The site on Sb8 posed a problem of mixed chemistry. Leucine, methionine and tyrosine side chains lay among acidic residues, amides and an arginine, so a binder had to cover greasy surface without stripping water from polar groups it could not pair with. The starting design was a helical minibinder of 81 residues, for which no reliable placement on the target was found. All structures and outcomes described here were predicted by computation, and none was measured in an experiment.

Target sequence: MPFPTLEQLKQQCRLDEDTTVEDDLLKTYAQAAIKRAENYLNRRLYEEAVPATDPDGLVVSDDVTLAIMLTVGYWYENREAQSIPMGFKALLEPYRYIPL

Starting binder sequence: SSSAEDAERRRELMLKAFRLILRLLRAYERRKRRGSSEDIEEFEEIVEELIRELRRILRSNDFEAYEEFIEEAREFLRRLQ

Here is the predicted structure of the unmutated complex.
């Protein structure tokens, strides 16, 4: 399952899809949200298949997509915020890799 | 086909549910910034429970569950306004 697309992020944020002024900002937020998700999960995220070189990786599911979209929307609405939104951890918790 | 129609209806309901959660997060941020914390903890618990409920029904074809979630989220949002 692919990461959220720019179109999906714009639709969520109620932006006109013809408007490109904030495309770089949304892409930056998406990359940061993915990184935050990977750090919380202690796993790398992949769109289609986990490579044999990283068996602890996780294929993106709907829960992960929702967590990323919530985070991007939250940061877009609250440009001064640096925290993850409510629900981020609850969505991702079942997928956390906890060694030992 | 009915499979394709179910997928499209599920997508529409998922987007409606997602937008409502984002509106609730927005309302939470406004309350937190105003310094009114009287019931912030209860608000946080309700929103987190709603998000867990959405996760539970996500990608299902239980359209009634989606509609019940949407109405519950709308009712909570109305109480906050």

## Mutant 1

The binder swaps p.Leu25Ile + p.Glu29Arg were predicted to impair binding relative to the starting design. Both lay in helix 1, where one introduced a beta-branched side chain and the other reversed a charge. Neither design could be placed reliably, so contacts offered no explanation.

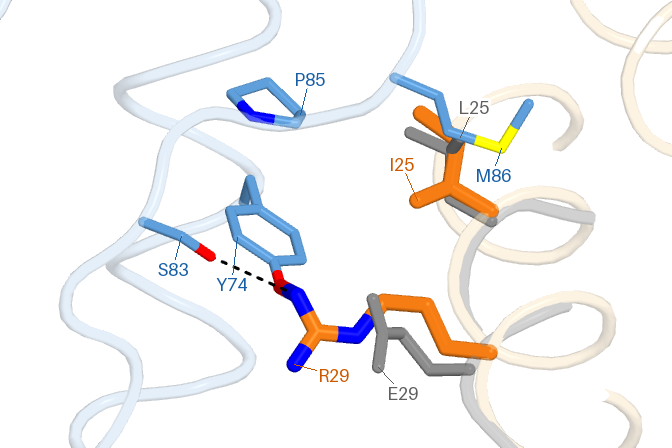
Close-up of p.Leu25Ile + p.Glu29Arg, the old binder laid onto the new pose, with old side chains gray, new ones orange and target Tyr74, Ser83, Pro85 and Met86 blue. Throughout, dashed lines are the polar contacts of just the one model drawn; the text counts only contacts that most of the models share.

## Mutant 2

With p.Arg19His + p.Glu29Ala, the binder was predicted to bind more weakly than the start. Helix 1 gave up two long, charged side chains, but the binding mode remained uncertain and no lost partner could be identified.

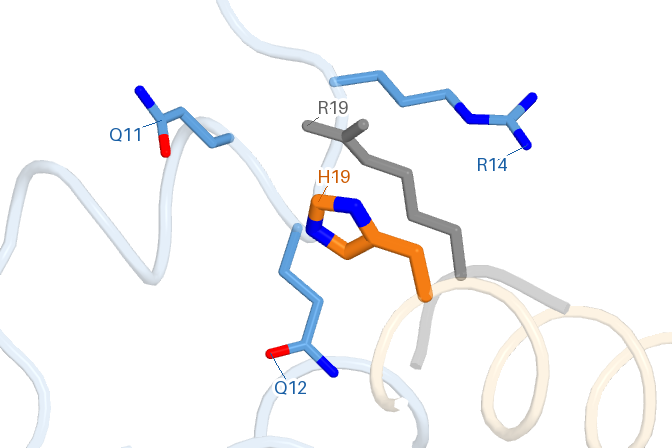
The swap p.Arg19His with target Gln11, Gln12 and Arg14.

## Mutant 3

The pair p.Glu48Asp + p.Leu54Trp was predicted to impair binding. In helix 2, it shortened an acid and replaced a leucine with a bulky indole ring. There was again no dependable pose to interpret.

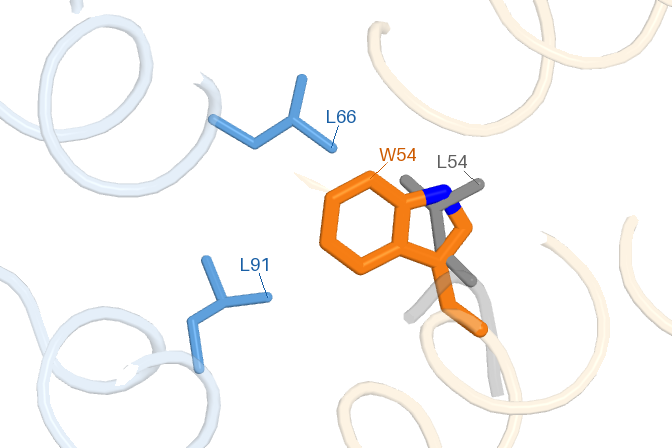
The swap p.Leu54Trp with target Leu66 and Leu91.

## Mutant 4

Carrying p.Ile21Tyr + p.Arg55Lys, this mutant was predicted to bind more weakly. Helix 1 gained a phenol ring, while helix 2 exchanged one positive group for another. The placement stayed unresolved, and the start remained the best design so far.

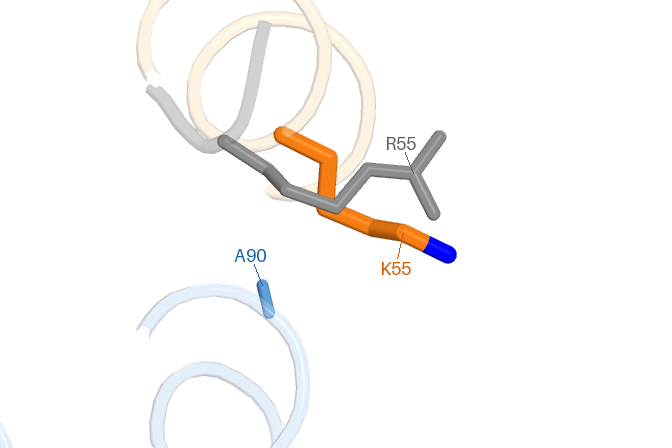
The swap p.Arg55Lys with target Ala90, the old binder laid onto the new pose.

## Mutant 5

The swaps p.Glu48Leu + p.Leu54Phe were predicted to improve binding greatly. A well-defined pose appeared, with binder helix 2 setting Leu48 against target Met86 and Phe54 against target Leu66. Removing an acid may have eased the cost of covering the methionine, and the phenyl ring may have offered the target leucine a broader surface. Their contributions could not be separated, and both were carried forward.

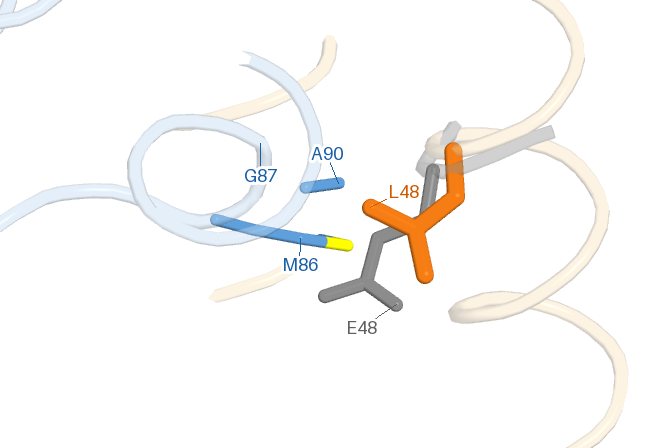
The swap p.Glu48Leu with target Met86, Gly87 and Ala90.

## Mutant 6

Against the best design so far, p.Leu22Ala + p.Ile51Val was predicted to bind far more weakly. Binder Leu22, in helix 1, had rested on target Leu70, Gly73 and Glu77, while binder Ile51, in helix 2, had met target Leu91. With both side chains trimmed, the pose was no longer dependable, plausibly because too little nonpolar surface reached the target.

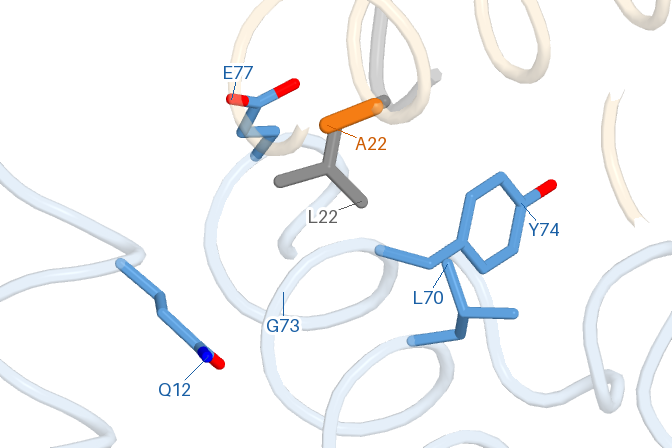
The swap p.Leu22Ala laid onto the earlier design's pose, with target Leu70, Gly73 and Glu77.

## Mutant 7

Together, p.Arg19Tyr + p.Leu22His were predicted to impair binding severely. Binder Arg19 had hydrogen-bonded to the backbone of target Gln11 and lain alongside target Arg14. Tyrosine may have been unable to copy that reach, and a polar histidine may have suited the surface around target Leu70 and Gly73 less than leucine did. The mutant gave no reliable pose in which to check either idea.

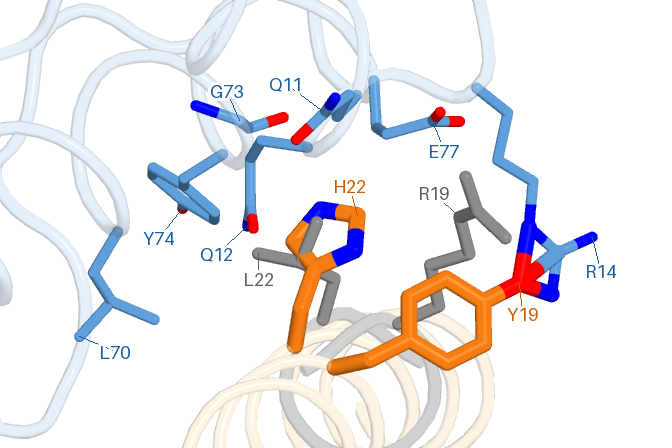
The swaps p.Arg19Tyr + p.Leu22His with target Gln11, Arg14, Leu70, Gly73 and Glu77.

## Mutant 8

With p.Arg11Glu + p.Leu58Met, the binder was predicted to bind more tightly. Position 11 in helix 1 only grazed target Gln11 with either charge, and Met58 in helix 2 kept leucine's contact with target Leu66. Binder Arg55 settled against target Asp62 and Leu66, while binder Arg59 gained contact with target Asp62 and lost its salt bridge to Asp63. The benefit may have come from this rearrangement along helix 2. Both swaps were kept.

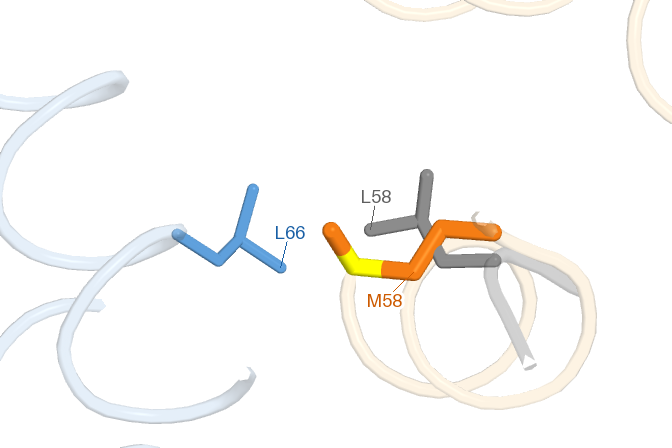
The swap p.Leu58Met with target Leu66.

## Mutant 9

The combination p.Leu25Phe + p.Arg59Met was predicted to bind much more weakly. Binder Leu25 had fitted against target Tyr74 and Met86, and binder Arg59 had formed a salt bridge with target Asp62. The mutant could not be placed with confidence. A rigid ring may have crowded the first site, and neutral methionine could not supply the charge at the second.

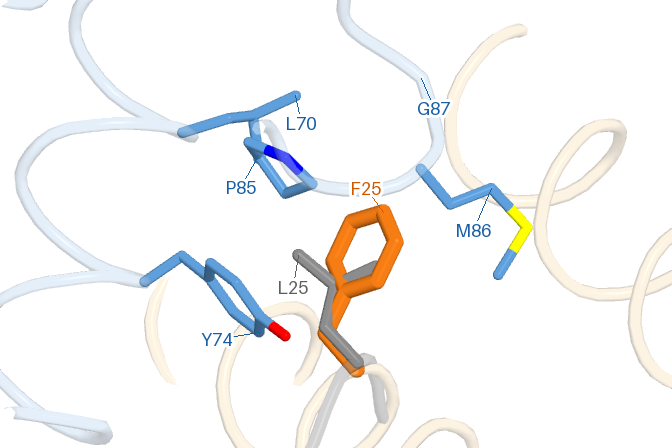
The swap p.Leu25Phe laid onto the earlier design's pose, with target Leu70, Tyr74 and Met86.

## Mutant 10

Introducing p.Leu22Arg + p.Leu48Ile was predicted to impair binding sharply. The binder leucines had covered target Leu70, Gly73 and Glu77 from position 22 and target Met86 from position 48, and no trustworthy pose survived their replacement. Burying a long, charged arginine seemed the likelier difficulty, although the altered branching at position 48 could also have mattered.

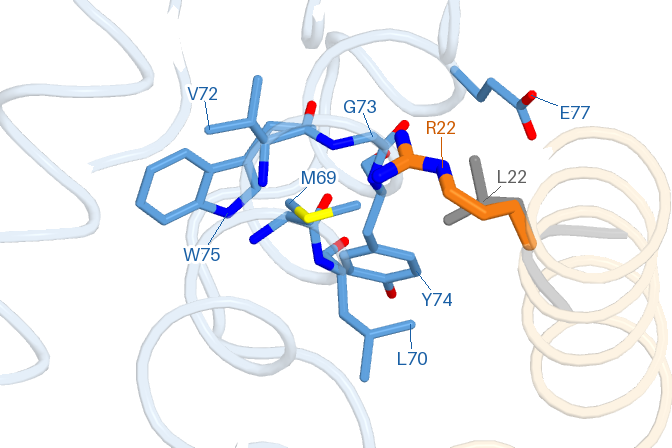
The swap p.Leu22Arg laid onto the earlier design's pose, with target Leu70, Gly73, Tyr74 and Glu77.

## Mutant 11

The helix 2 swaps p.Val47Ile + p.Arg52Met were predicted to improve binding. Ile47 kept valine's contact with target Met86 while adding a carbon, and Met52 lay against target Leu91, whereas arginine had only brushed target Ala90. Both plausibly suited this nonpolar stretch.

Elsewhere, binder Leu25 reached target Leu70, and binder Glu29 hydrogen-bonded to target Tyr74. Binder Leu22, Ile51 and Arg55 lost touch with target Glu77, Leu91 and Asp62, respectively. Both swaps passed into the best design so far.

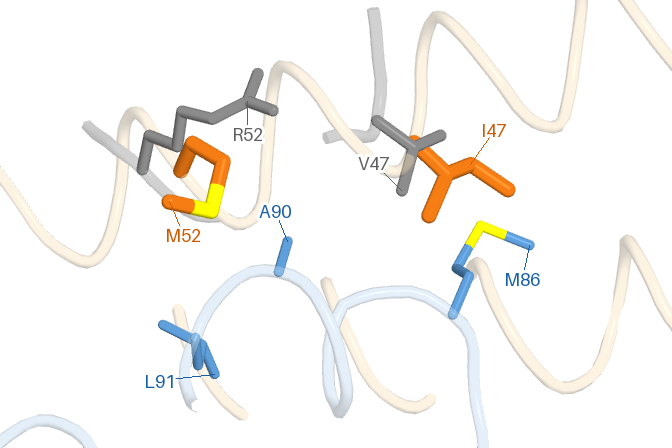
The swaps p.Val47Ile + p.Arg52Met with target Met86, Ala90 and Leu91.

## Mutant 12

A binder bearing p.Phe18Tyr + p.Leu22Asn was predicted to bind far more weakly. In helix 1, Phe18 had spanned target Gln12, Leu66, Met69 and Leu70, but tyrosine lost Met69 and Leu70, and Asn22 gave up leucine's contact with target Gly73. Both new side chains hydrogen-bonded to target Gln12, which apparently did not repay the lost nonpolar packing. Binder Arg19 also lost its bond to the target Gln11 backbone, and binder Arg26 came near the like charge of target Arg14.

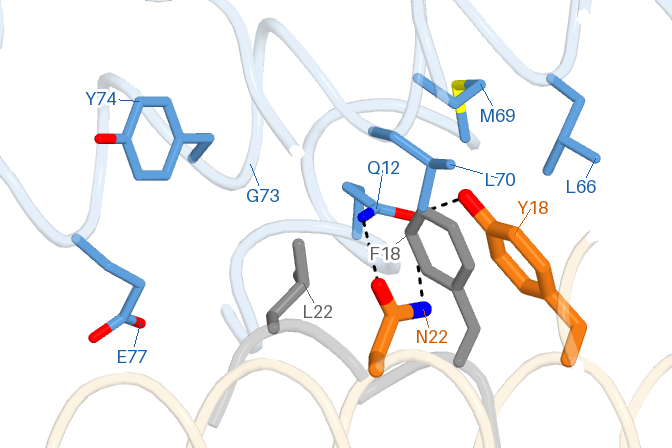
The swaps p.Phe18Tyr + p.Leu22Asn with target Gln12, Leu66, Met69, Leu70 and Gly73.

## Mutant 13

The pair p.Arg33Ala + p.Arg59Lys was predicted to improve binding. Alanine in helix 1 gave up a salt bridge to target Glu80 and made no lasting contact. In helix 2, Lys59 formed a salt bridge with target Asp63, which arginine had by then only skimmed. Binder Arg19 also gained contact with target Gln12. The new ion pair may have been worth more than the old, though neither swap was tried alone. Both were carried forward.

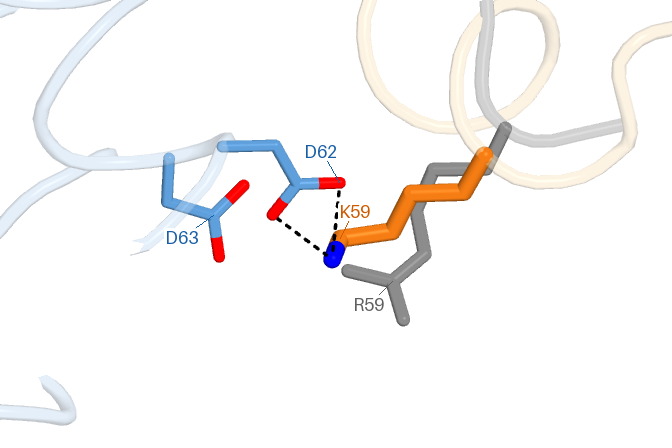
The swap p.Arg59Lys with target Asp62 and Asp63.

## Mutant 14

With p.Phe18Ile + p.Ala73Leu, the design was predicted to bind much more weakly. Ile18 still met target Gln12, Leu66 and Met69 but fell short of Leu70. Binder Leu25 and Ile51 also lost that target leucine, although binder Leu22 gained it. Binder position 73, in helix 3, made no sustained target contact before or after, so any effect of its added bulk was probably indirect, perhaps through the packing of the binder's own helices.

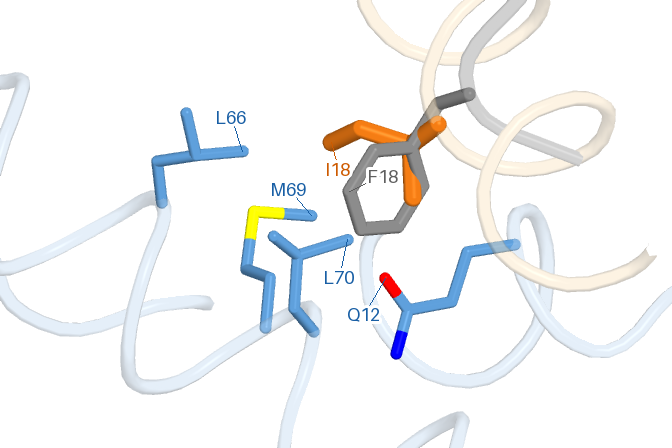
The swap p.Phe18Ile with target Gln12, Leu66, Met69 and Leu70.

## Mutant 15

The swaps p.Tyr28His + p.Ile46Val were predicted to leave binding about the same. Histidine in helix 1 leaned on target Met86 as tyrosine had, suggesting that either ring could serve, and position 46 in helix 2 had no persistent target partner. Binder Arg19 lost its contact with target Gln12. Neither swap was kept.

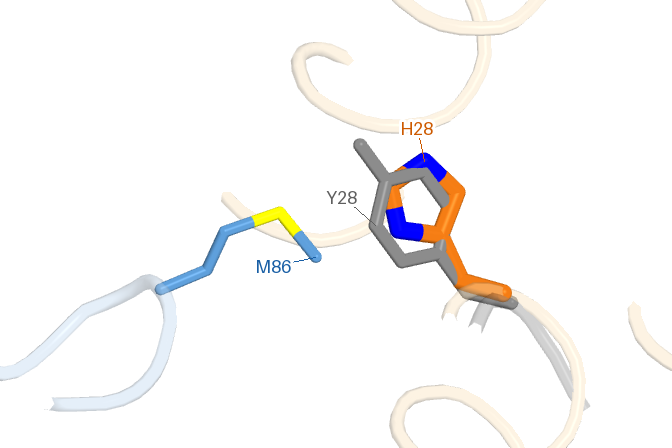
The swap p.Tyr28His with target Met86.

## Mutant 16

Combining p.Glu11Asp + p.Phe18Lys was predicted to impair binding greatly. Neither acid at position 11 held a target contact. Lys18 left phenylalanine's largely nonpolar patch to form a salt bridge with target Asp62 and a hydrogen bond with target Thr65. The pose shifted, bringing binder Ile21 and Leu22 onto target Leu66 and taking binder Leu15 and Arg19 off target Gln11. The new charge seemed to have found partners at the expense of the wider fit.

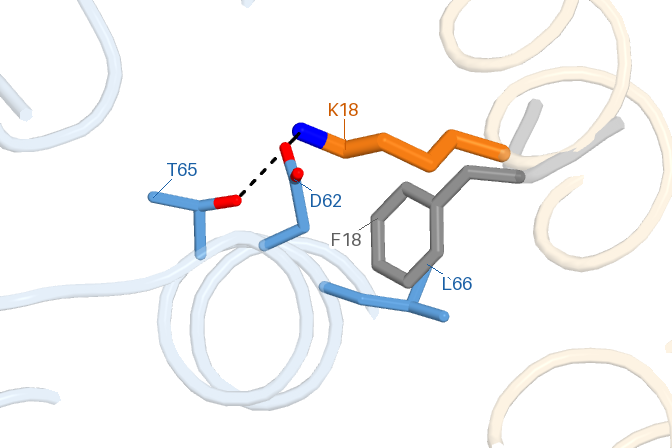
The swap p.Phe18Lys with target Asp62, Thr65 and Leu66, the old binder laid onto the new pose.

## Mutant 17

The mutant p.Ala4Glu + p.Arg55Met was predicted to bind far more weakly. Met55 preserved arginine's packing against target Asp63, Leu66 and Leu91 and added Asp62, but the salt bridge to Asp63 was gone. Binder Ile51 also slipped off target Leu70 and Met86. Covering acids with an uncharged side chain may have been costly. Position 4 in helix 1 made no lasting target contact, though an indirect effect could not be excluded.

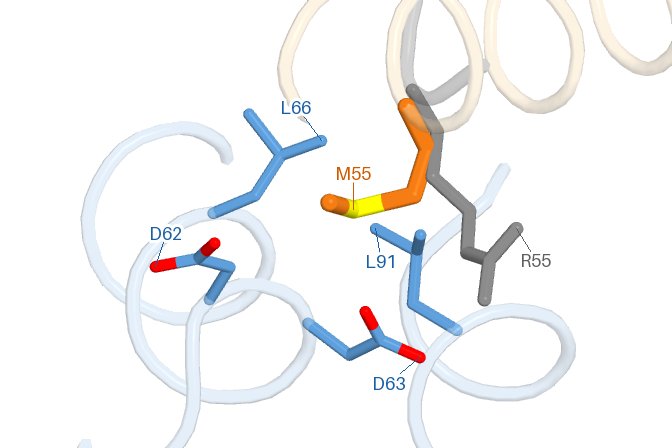
The swap p.Arg55Met with target Asp62, Asp63, Leu66 and Leu91.

## Mutant 18

With p.Phe18Ile + p.Arg55Ala, the binder was predicted to bind about as tightly as the best design so far. Ile18 again missed target Leu70, and Ala55 only grazed target Asp63, Leu66 and Leu91. New helix 1 contacts may have compensated: binder Glu11 hydrogen-bonded to target Gln8, and binder Met14 and Leu15 met target Met1 and Gln8, respectively.

The swaps were not kept, but they suggested that neither Ile18 nor the missing salt bridge was enough to explain mutants 14 and 17. Unlike methionine, a small alanine may have left the target acids open to water.

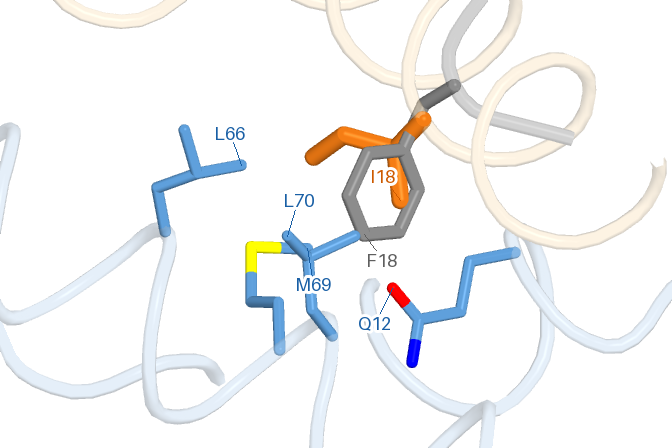
The swap p.Phe18Ile with target Gln12, Leu66, Met69 and Leu70.

## The resulting design

The overall best was mutant 13, which was predicted to bind far more tightly than the start. It carried p.Arg11Glu + p.Arg33Ala + p.Val47Ile + p.Glu48Leu + p.Arg52Met + p.Leu54Phe + p.Leu58Met + p.Arg59Lys.

Final binder sequence: SSSAEDAERREELMLKAFRLILRLLRAYERRKARGSSEDIEEFEEIILELIMEFRRIMKSNDFEAYEEFIEEAREFLRRLQ

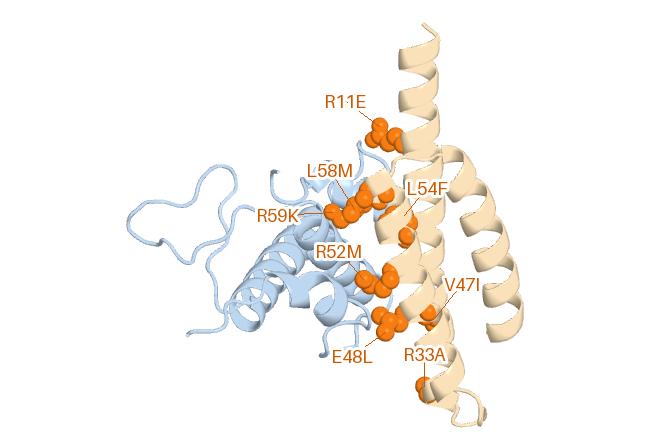
The whole final complex, with the target pale blue, the binder pale orange and side chains that differ from the start as orange spheres.

The predictions favored a nonpolar face built from binder helices 1 and 2, although paired swaps made each position's preference an inference. On helix 1, Phe18 covered target Leu66, Met69 and Leu70, Leu22 sat over target Gly73, and Leu25 met target Leu70, Tyr74 and Met86. On helix 2, Ile47 and Ile51 lay against target Met86, Met52 against target Leu91 and Phe54 against target Leu66. Binder Leu48 arrived with the large predicted gain but held no steady contact in the final complex.

Around that face, the favored design offered matched polar partners: binder Arg19 for the target Gln11 backbone, binder Glu29 for target Tyr74, and binder Arg55 and Lys59 for target Asp63. In their respective pairs, the binder tolerated His28 with Val46 and Ile18 with Ala55.

The predictions disfavored mutants with a small, polar or charged residue at binder position 22, tyrosine or lysine at 18, phenylalanine at 25, or methionine at 55 or 59 beside the target's acids. They favored adding hydrogen bonds and salt bridges where the central nonpolar packing stayed intact.